# Mutations in a nanobody designed against 6-carboxy-5,6,7,8-tetrahydropterin synthase

The target was bacterial 6-carboxy-5,6,7,8-tetrahydropterin synthase.

Target sequence: MFEIKVEEEFEAAHRIVNYPGKCDRLHGHNWKVELKISGSRLDELGMLIDFKAAKAMLQEVVNSLDHRFLNELEPFSEINPTAENIARYIYQELKQREIFCNDSVHLAAVCVWESPRACATYTED

Starting nanobody (binder), numbered sequentially along the chain: QLQLVESGGGLVQAGGSMRLSCAASRNAILSFQGWHRQAPGKQRELVAKILISGTRYADSVKGRFTISRDNTKNTVYLQMNSLKVEDTAVYYCAAEDFVTGEEYWGQGTQVTVSS

The two are predicted to dock like this:
């Protein structure tokens, strides 16, 4: 079993509606996103998936969030843009890619870092 | 809970056009909404779907089918042009609730393309 990881970053503002404290106010972060892909079969070049392809998929999703106020974007106009919900959103968007529709590779996890010391991870079994 | 109601199926001549509709019974945040089809003796396959970020099509229908959404009616449409006999199938609307992860499926509508 192999696992590969690629990372991307984006800058975005958010607020956590109804939170008792400063997070109920607009504030920004440099968000880090880790994408983990796993599988057992390598291609003829010995790769699980090309790192450039994995990064490109992640970048496509992350670009939609970059330099935005997340609360204005679906689904975050109706659910709080917490690190957990951002991780789930990115996971759900990536899951729809054709590469994950067969058994060759598995979308193992999406990890979203709100700060260098705090992250949320979303997985599906 | 959420119900998906398909309409618009039927019989059509090869080369013709048809539009399918899929209405959701209420407004919900969906990870996707779209269409799958199952021909006799074959496995169900994706036709087209709308994600939050965009649309996706099966290779077999690209350039012929167009999926679109009317936000005011909670309805997704599949415009099928240049129909072929191979497009004959039961077409199912499907959606996934973003928050719960629950999948919902319509009852299916028959599309028959005659030569």
């Amino acid at each position: 079993m192999f696992e590969i990881k690629v990372e991307e970053e984006f800058e975005a503002a958010h607020r956590i509606v109804n939170y008792p404290g400063k997070c109920d106010r607009l504030h920004g972060h440099n968000w880090k996103v880790e994408l983990k892909i796993s599988g057992s079969r390598l291609d003829e070049l010995g790769m699980l998936i090309d790192f450039k392809a994995a990064k490109a998929m992640l970048q496509e999703v992350v670009n939609s969030l970059d330099h935005r106020f997340l609360n204005e974007l679906e689904p975050f106009s109706e659910i709080n843009p917490t690190a957990e919900n951002i991780a789930r959103y990115i996971y759900q968007e990536l899951k729809q890619r054709e590469i994950f529709c067969n058994d060759s590779v598995h979308l193992a996890a999406v990890c979203v870092w709100e700060s260098p010391r705090a992250c949320a991870t979303y997985t599906e079994d | 809970q959420l119900q998906l109601v398909e309409s618009g199926g039927g019989l059509v001549q090869a080369g013709g056009s048809m539009r399918l509709s899929c209405a959701a019974s209420r407004n919900a945040i969906l990870s996707f909404q779209g269409w799958h089809r199952q021909a006799p003796g074959k496995q169900r396959e994706l036709v087209a779907k709308i994600l939050i970020s965009g649309t996706r099509y099966a290779d077999s229908v690209k350039g012929r089918f167009t999926i679109s959404r009317d936000n005011t009616k909670n309805t997704v449409y599949l415009q099928m042009n240049s129909l072929k006999v191979e497009d004959t199938a039961v077409y199912y609307c499907a959606a996934e609730d973003f928050v719960t992860g629950e999948e919902y499926w319509g009852q299916g509508t028959q599309v028959t393309v005659s030569s």

All structures were predicted, and every binding outcome was inferred from them rather than measured.

Design 1. G101V, in CDR3 of the starting binder, was predicted to boost binding. Gly101 had no steady contact with the target, whereas valine rested against target Glu124. Glycine lacks a side chain, so the gain probably came from reaching this loop residue. The design became the reference, the best so far and the basis for further mutations.

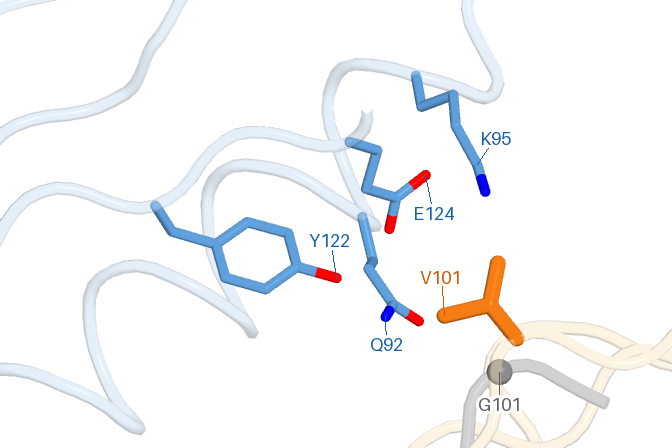
G101V with target Gln92, Lys95, Tyr122 and Glu124, showing the old residue in gray, the new side chain in orange and target residues in blue. Each close-up shows one of several predicted models, with close polar atoms joined by dashes; some don't hold up in repeat predictions, and the text doesn't count them.

Design 2. F98H, in CDR3, was predicted to destabilize the complex severely. Phe98 had nestled among target Pro75, Ile79, Arg88, Tyr89 and Gln92, but the histidine variant could not be placed reliably. The smaller, more polar ring was presumably a poor match for the nonpolar surfaces of these residues. Phe98 was kept.

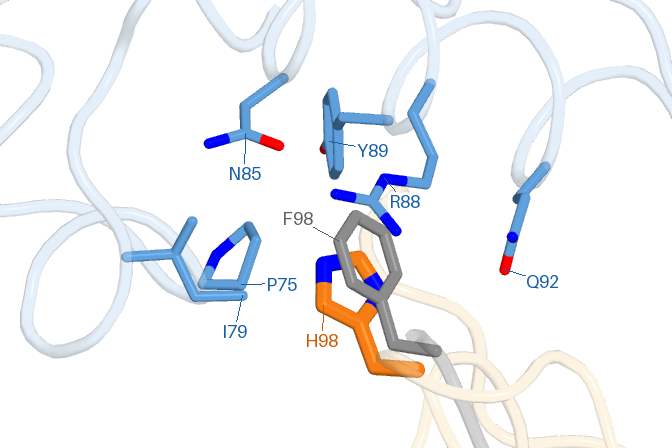
F98H laid onto the earlier design's pose, with target Pro75, Ile79, Arg88, Tyr89 and Gln92.

Design 3. D97N, in CDR3, left predicted affinity about the same. Neither aspartate nor asparagine engaged the target consistently, so the negative charge seemed to contribute little. The reference was unchanged.

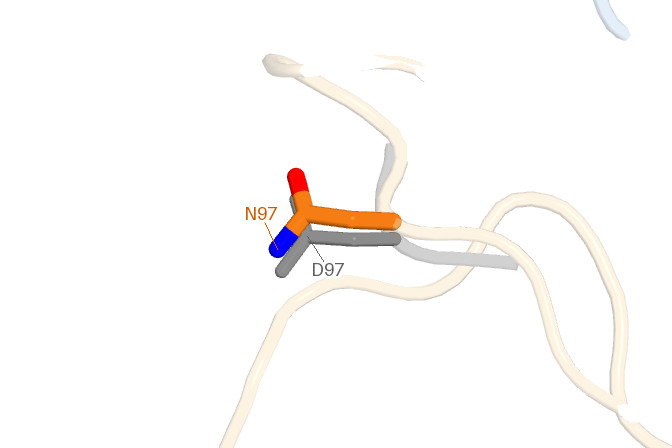
D97N, with no target residue close enough to draw.

Design 4. Q33M, in CDR1, was predicted to be harmless but no help. Position 33 made no lasting contact with either side chain. Elsewhere, binder Lys73 gained a salt bridge with target Glu74, without evident benefit. The mutation was not carried forward.

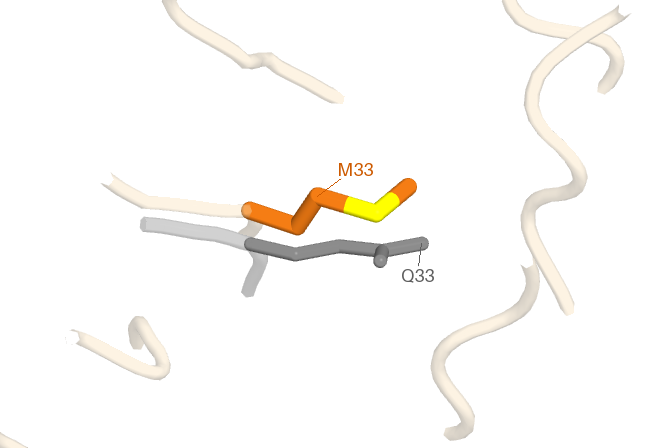
Q33M, with no target residue within drawing range.

Design 5. With S31Y, in CDR1, the nanobody was far less likely to bind, by the model. Ser31 had sat against target Gln92 and hydrogen-bonded to it. The variant had no dependable pose, which suggested that a bulky ring could not fit where the small serine did. Ser31 stayed.

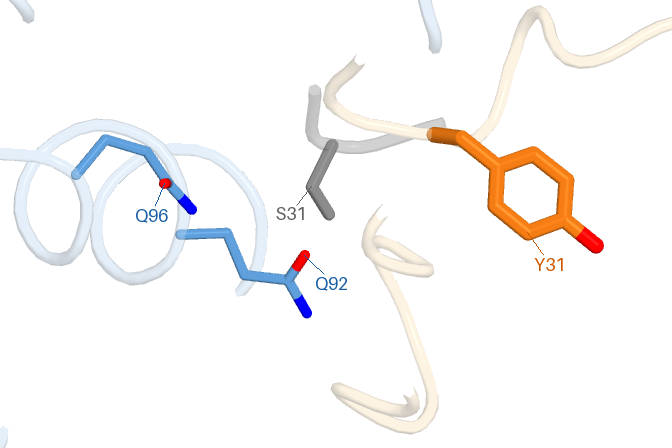
S31Y laid onto the earlier design's pose, with target Gln92 and Gln96.

Design 6. V99F, in CDR3, increased predicted affinity. Val99 had made a backbone hydrogen bond to target Arg88, while phenylalanine instead lay against both Arg88 and Ile79. Binder Phe98 gave up its own contact with target Ile79. The new ring plausibly covered the isoleucine and the long arginine side chain well enough to outweigh these losses. V99F joined G101V in the reference.

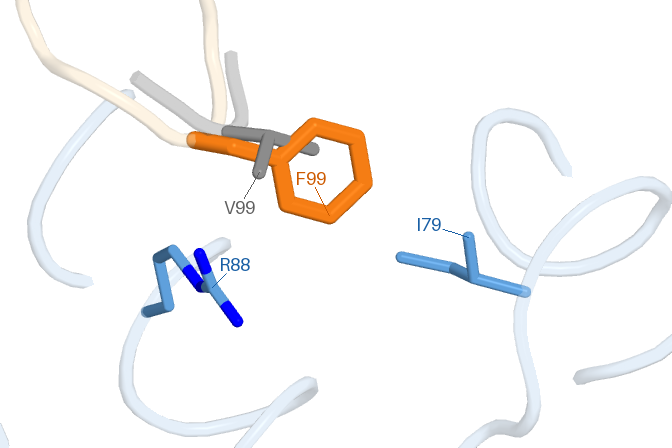
V99F with target Ile79 and Arg88.

Design 7. F32Y, in CDR1, made little difference to predicted binding. Both rings leaned on target Gln96, and the added hydroxyl found no hydrogen-bonding partner on the target. The reference kept Phe32.

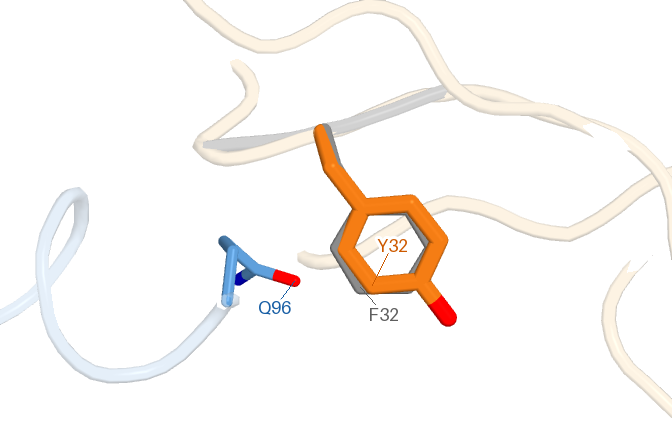
F32Y with target Gln96.

Design 8. R56A, in CDR2, was predicted to diminish binding. Arg56 had touched target Arg97 despite their shared positive charge. Alanine removed the potential repulsion but also the contact, and binder Lys49 no longer rested against target Gln96. The packing of the long side chain was apparently worth more than the like charges cost, and Arg56 was retained.

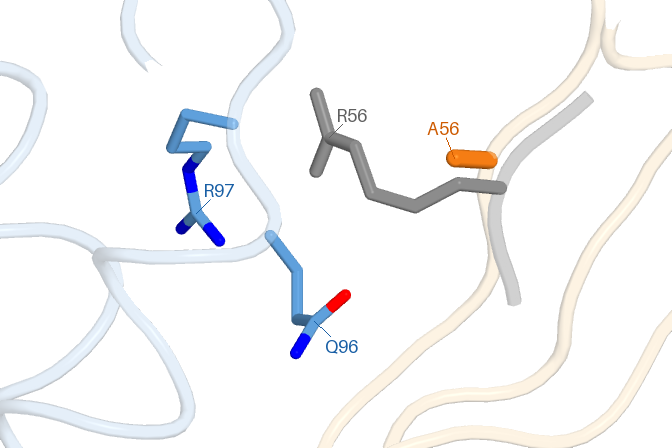
R56A with target Gln96 and Arg97.

Design 9. Predicted affinity decreased with S53M, in CDR2. Ser53 had hydrogen-bonded to target Glu93 through both its backbone and its hydroxyl. Methionine kept the backbone bond and reached target Ser64, but that contact seemingly did not repay the loss of a hydroxyl paired with a carboxylate. The mutation was dropped.

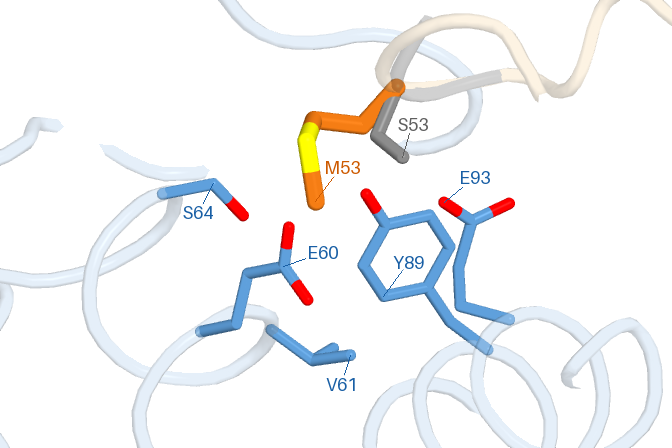
S53M with target Glu60, Val61, Ser64, Tyr89 and Glu93.

Design 10. V101G, which restored the starting CDR3 residue, was predicted to be harmful. The contact with target Glu124 disappeared, and binder Ser31 lost its close fit against target Gln92. This agreed with design 1 and indicated that valine remained useful alongside binder Phe99. Val101 stayed.

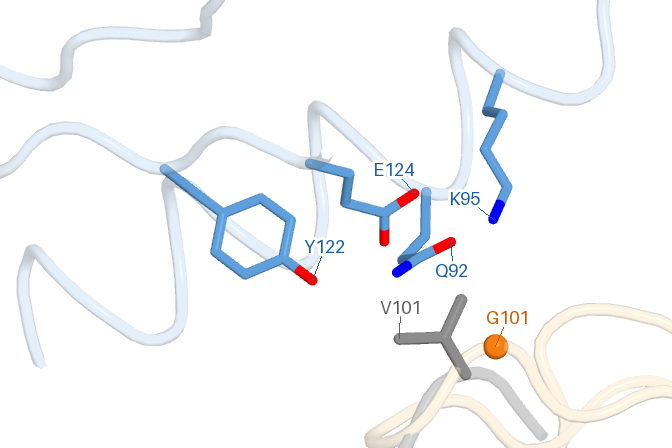
V101G with target Gln92, Lys95, Tyr122 and Glu124.

Design 11. V101H was predicted to destabilize the complex. Histidine touched target Gln92 in place of Glu124. Binder Ser31 lost its hydrogen bond and packing with target Gln92, and binder Lys49 its packing with target Gln96. New contacts from binder Ile29 to target Glu74 and from binder Ser53 to target Glu93 did not compensate. The ring may have shifted the interface while leaving Glu124 unengaged. The reference was unchanged.

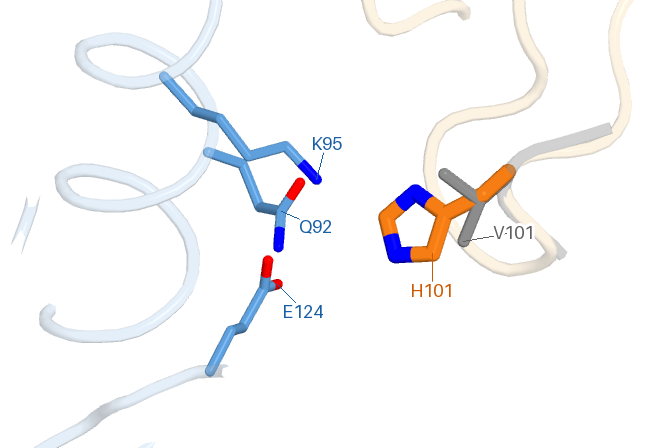
V101H with target Gln92, Lys95 and Glu124, with the old binder laid onto the new pose.

Design 12. E96Q, in CDR3, was predicted to be neutral. The salt bridge from binder Glu96 to target Lys95 became a hydrogen bond to the same lysine. A polar partner of similar size therefore appeared sufficient, with or without a charge. The reference kept glutamate.

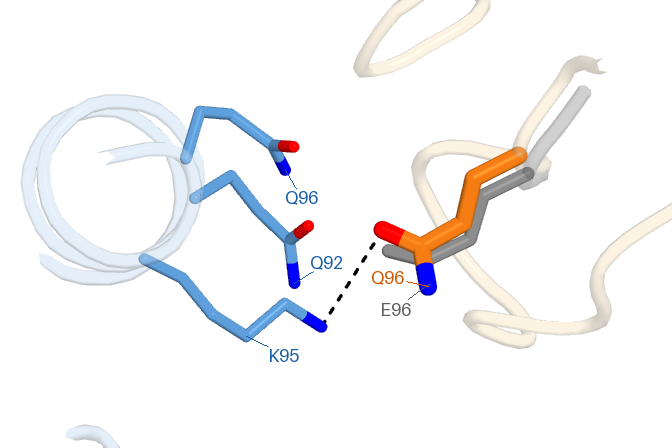
Binder E96Q with target Gln92, Lys95 and Gln96.

Design 13. With I52H, in CDR2, the nanobody was about as likely to bind as the reference, by the model. Histidine preserved the contacts with target Glu74, Pro75 and Tyr89 and the backbone hydrogen bond to Glu93, against which it now also rested. Binder Phe98 regained contact with target Ile79 and formed a backbone hydrogen bond to target Gln92. Why these additions brought no gain was unclear, and Ile52 remained.

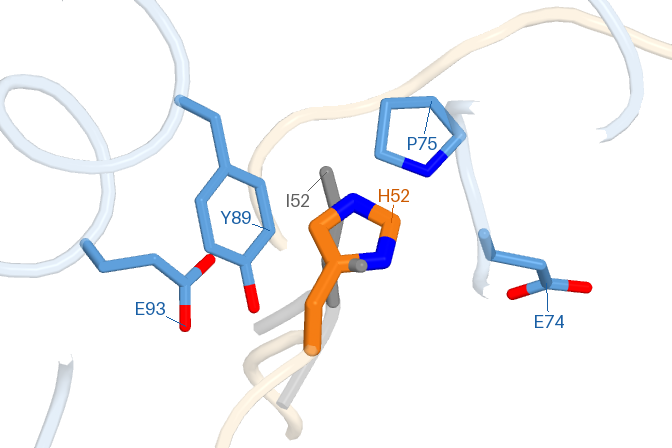
I52H with target Glu74, Pro75, Tyr89 and Glu93.

Design 14. V101N left predicted affinity essentially unchanged. Where valine had leaned on target Glu124, asparagine hydrogen-bonded to target Gln92, Lys95 and Glu124. At that Gln92, binder Phe98 gained a backbone hydrogen bond and binder Ser31 lost its packing. Valine and asparagine both reached Glu124 while glycine and histidine did not, suggesting that engaging it mattered more than the type of contact. Val101 was kept.

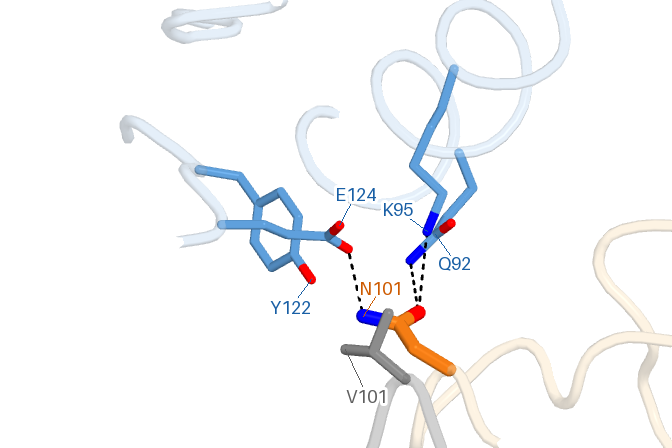
V101N with target Gln92, Lys95, Tyr122 and Glu124.

Design 15. A28S, in CDR1, was predicted to neither boost nor diminish binding. Neither residue held a contact with the target, leaving the new hydroxyl no apparent role at the interface. The mutation was not adopted.

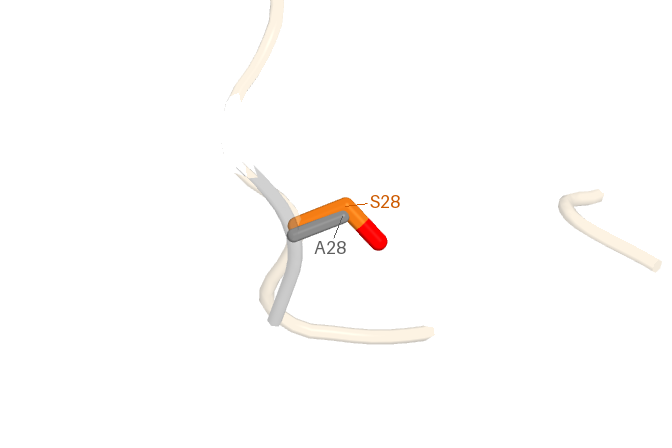
A28S, with no target residue near enough to show.

Design 16. L51I, in CDR2, was predicted to stabilize the complex. Both isomers lay against target Gln96, but binder Arg56 now touched that residue too. Branching closer to the backbone may have let the surrounding side chains settle more snugly around the glutamine, although the contacts offered only a partial explanation. L51I entered the reference.

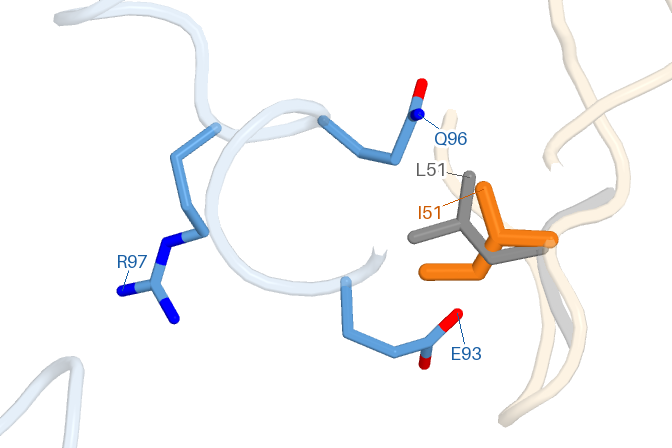
L51I with target Glu93, Gln96 and Arg97.

Design 17. K49N, in CDR2, sharply decreased predicted affinity. Lys49 had lain along target Gln96 and hydrogen-bonded to both its side chain and its backbone. Asparagine kept only the bond to the side chain. It was probably too short to replace the lysine's carbon chain or to reach the backbone carbonyl. Lys49 was retained.

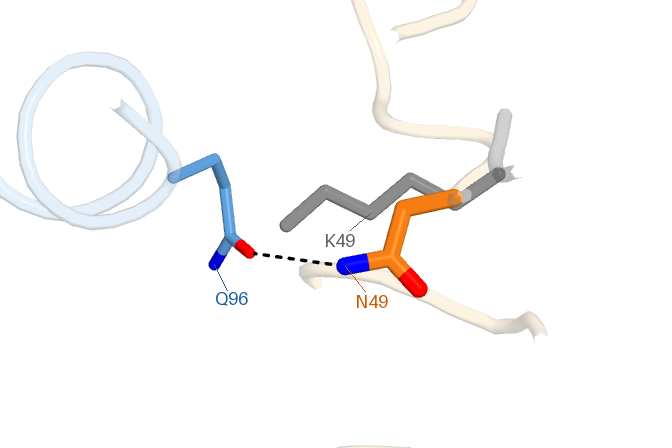
K49N with target Gln96.

Design 18. E96W, in CDR3, was predicted to be very harmful. Binder Glu96 had formed a salt bridge with target Lys95, and the tryptophan variant gave no trustworthy binding arrangement. Since glutamine had been tolerated, lost charge alone was an unlikely cause. Excess bulk or the loss of a hydrogen-bond acceptor for the lysine was more plausible. The reference was unchanged.

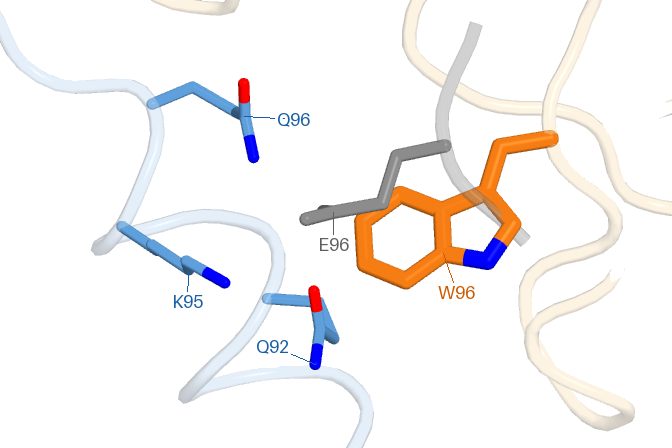
Binder E96W laid onto the earlier design's pose, with target Gln92, Lys95 and Gln96.

The best overall was design 16, which carried L51I, V99F and G101V. By the model, it was far more likely to bind than the starting nanobody, and its interface was predicted with moderate confidence.

Final sequence: QLQLVESGGGLVQAGGSMRLSCAASRNAILSFQGWHRQAPGKQRELVAKIIISGTRYADSVKGRFTISRDNTKNTVYLQMNSLKVEDTAVYYCAAEDFFTVEEYWGQGTQVTVSS

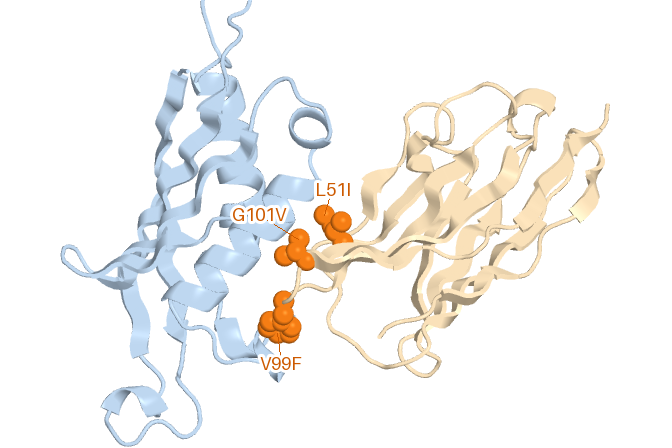
The whole final complex, with the target in pale blue, the binder in pale orange and side chains that differ from the start as orange spheres.

In the binder's CDR3, the predictions favored phenylalanine at both 98 and 99, together covering target Pro75, Ile79, Arg88, Tyr89 and Gln92. They also favored valine or asparagine at binder position 101 to reach target Glu124, and glutamate or glutamine at binder position 96 to pair with target Lys95.

Around target Gln96, the preferred binder residues were a long, hydrogen-bonding Lys49, a branched Ile51 and a long Arg56, with either phenylalanine or tyrosine at 32. Small hydroxyl side chains suited binder positions 31 and 53, facing target Gln92 and Glu93 respectively. Binder position 52 accepted isoleucine or histidine, and the mutations tried at 28, 33 and 97, which lacked steady contacts, offered no advantage.

The predictions argued most strongly against large aromatic residues at binder positions 31 and 96, histidine at 98 and the shorter asparagine at 49. They also disfavored methionine at 53, glycine or histidine at 101, and trimming Arg56 to alanine, even though it sat beside a like charge on the target.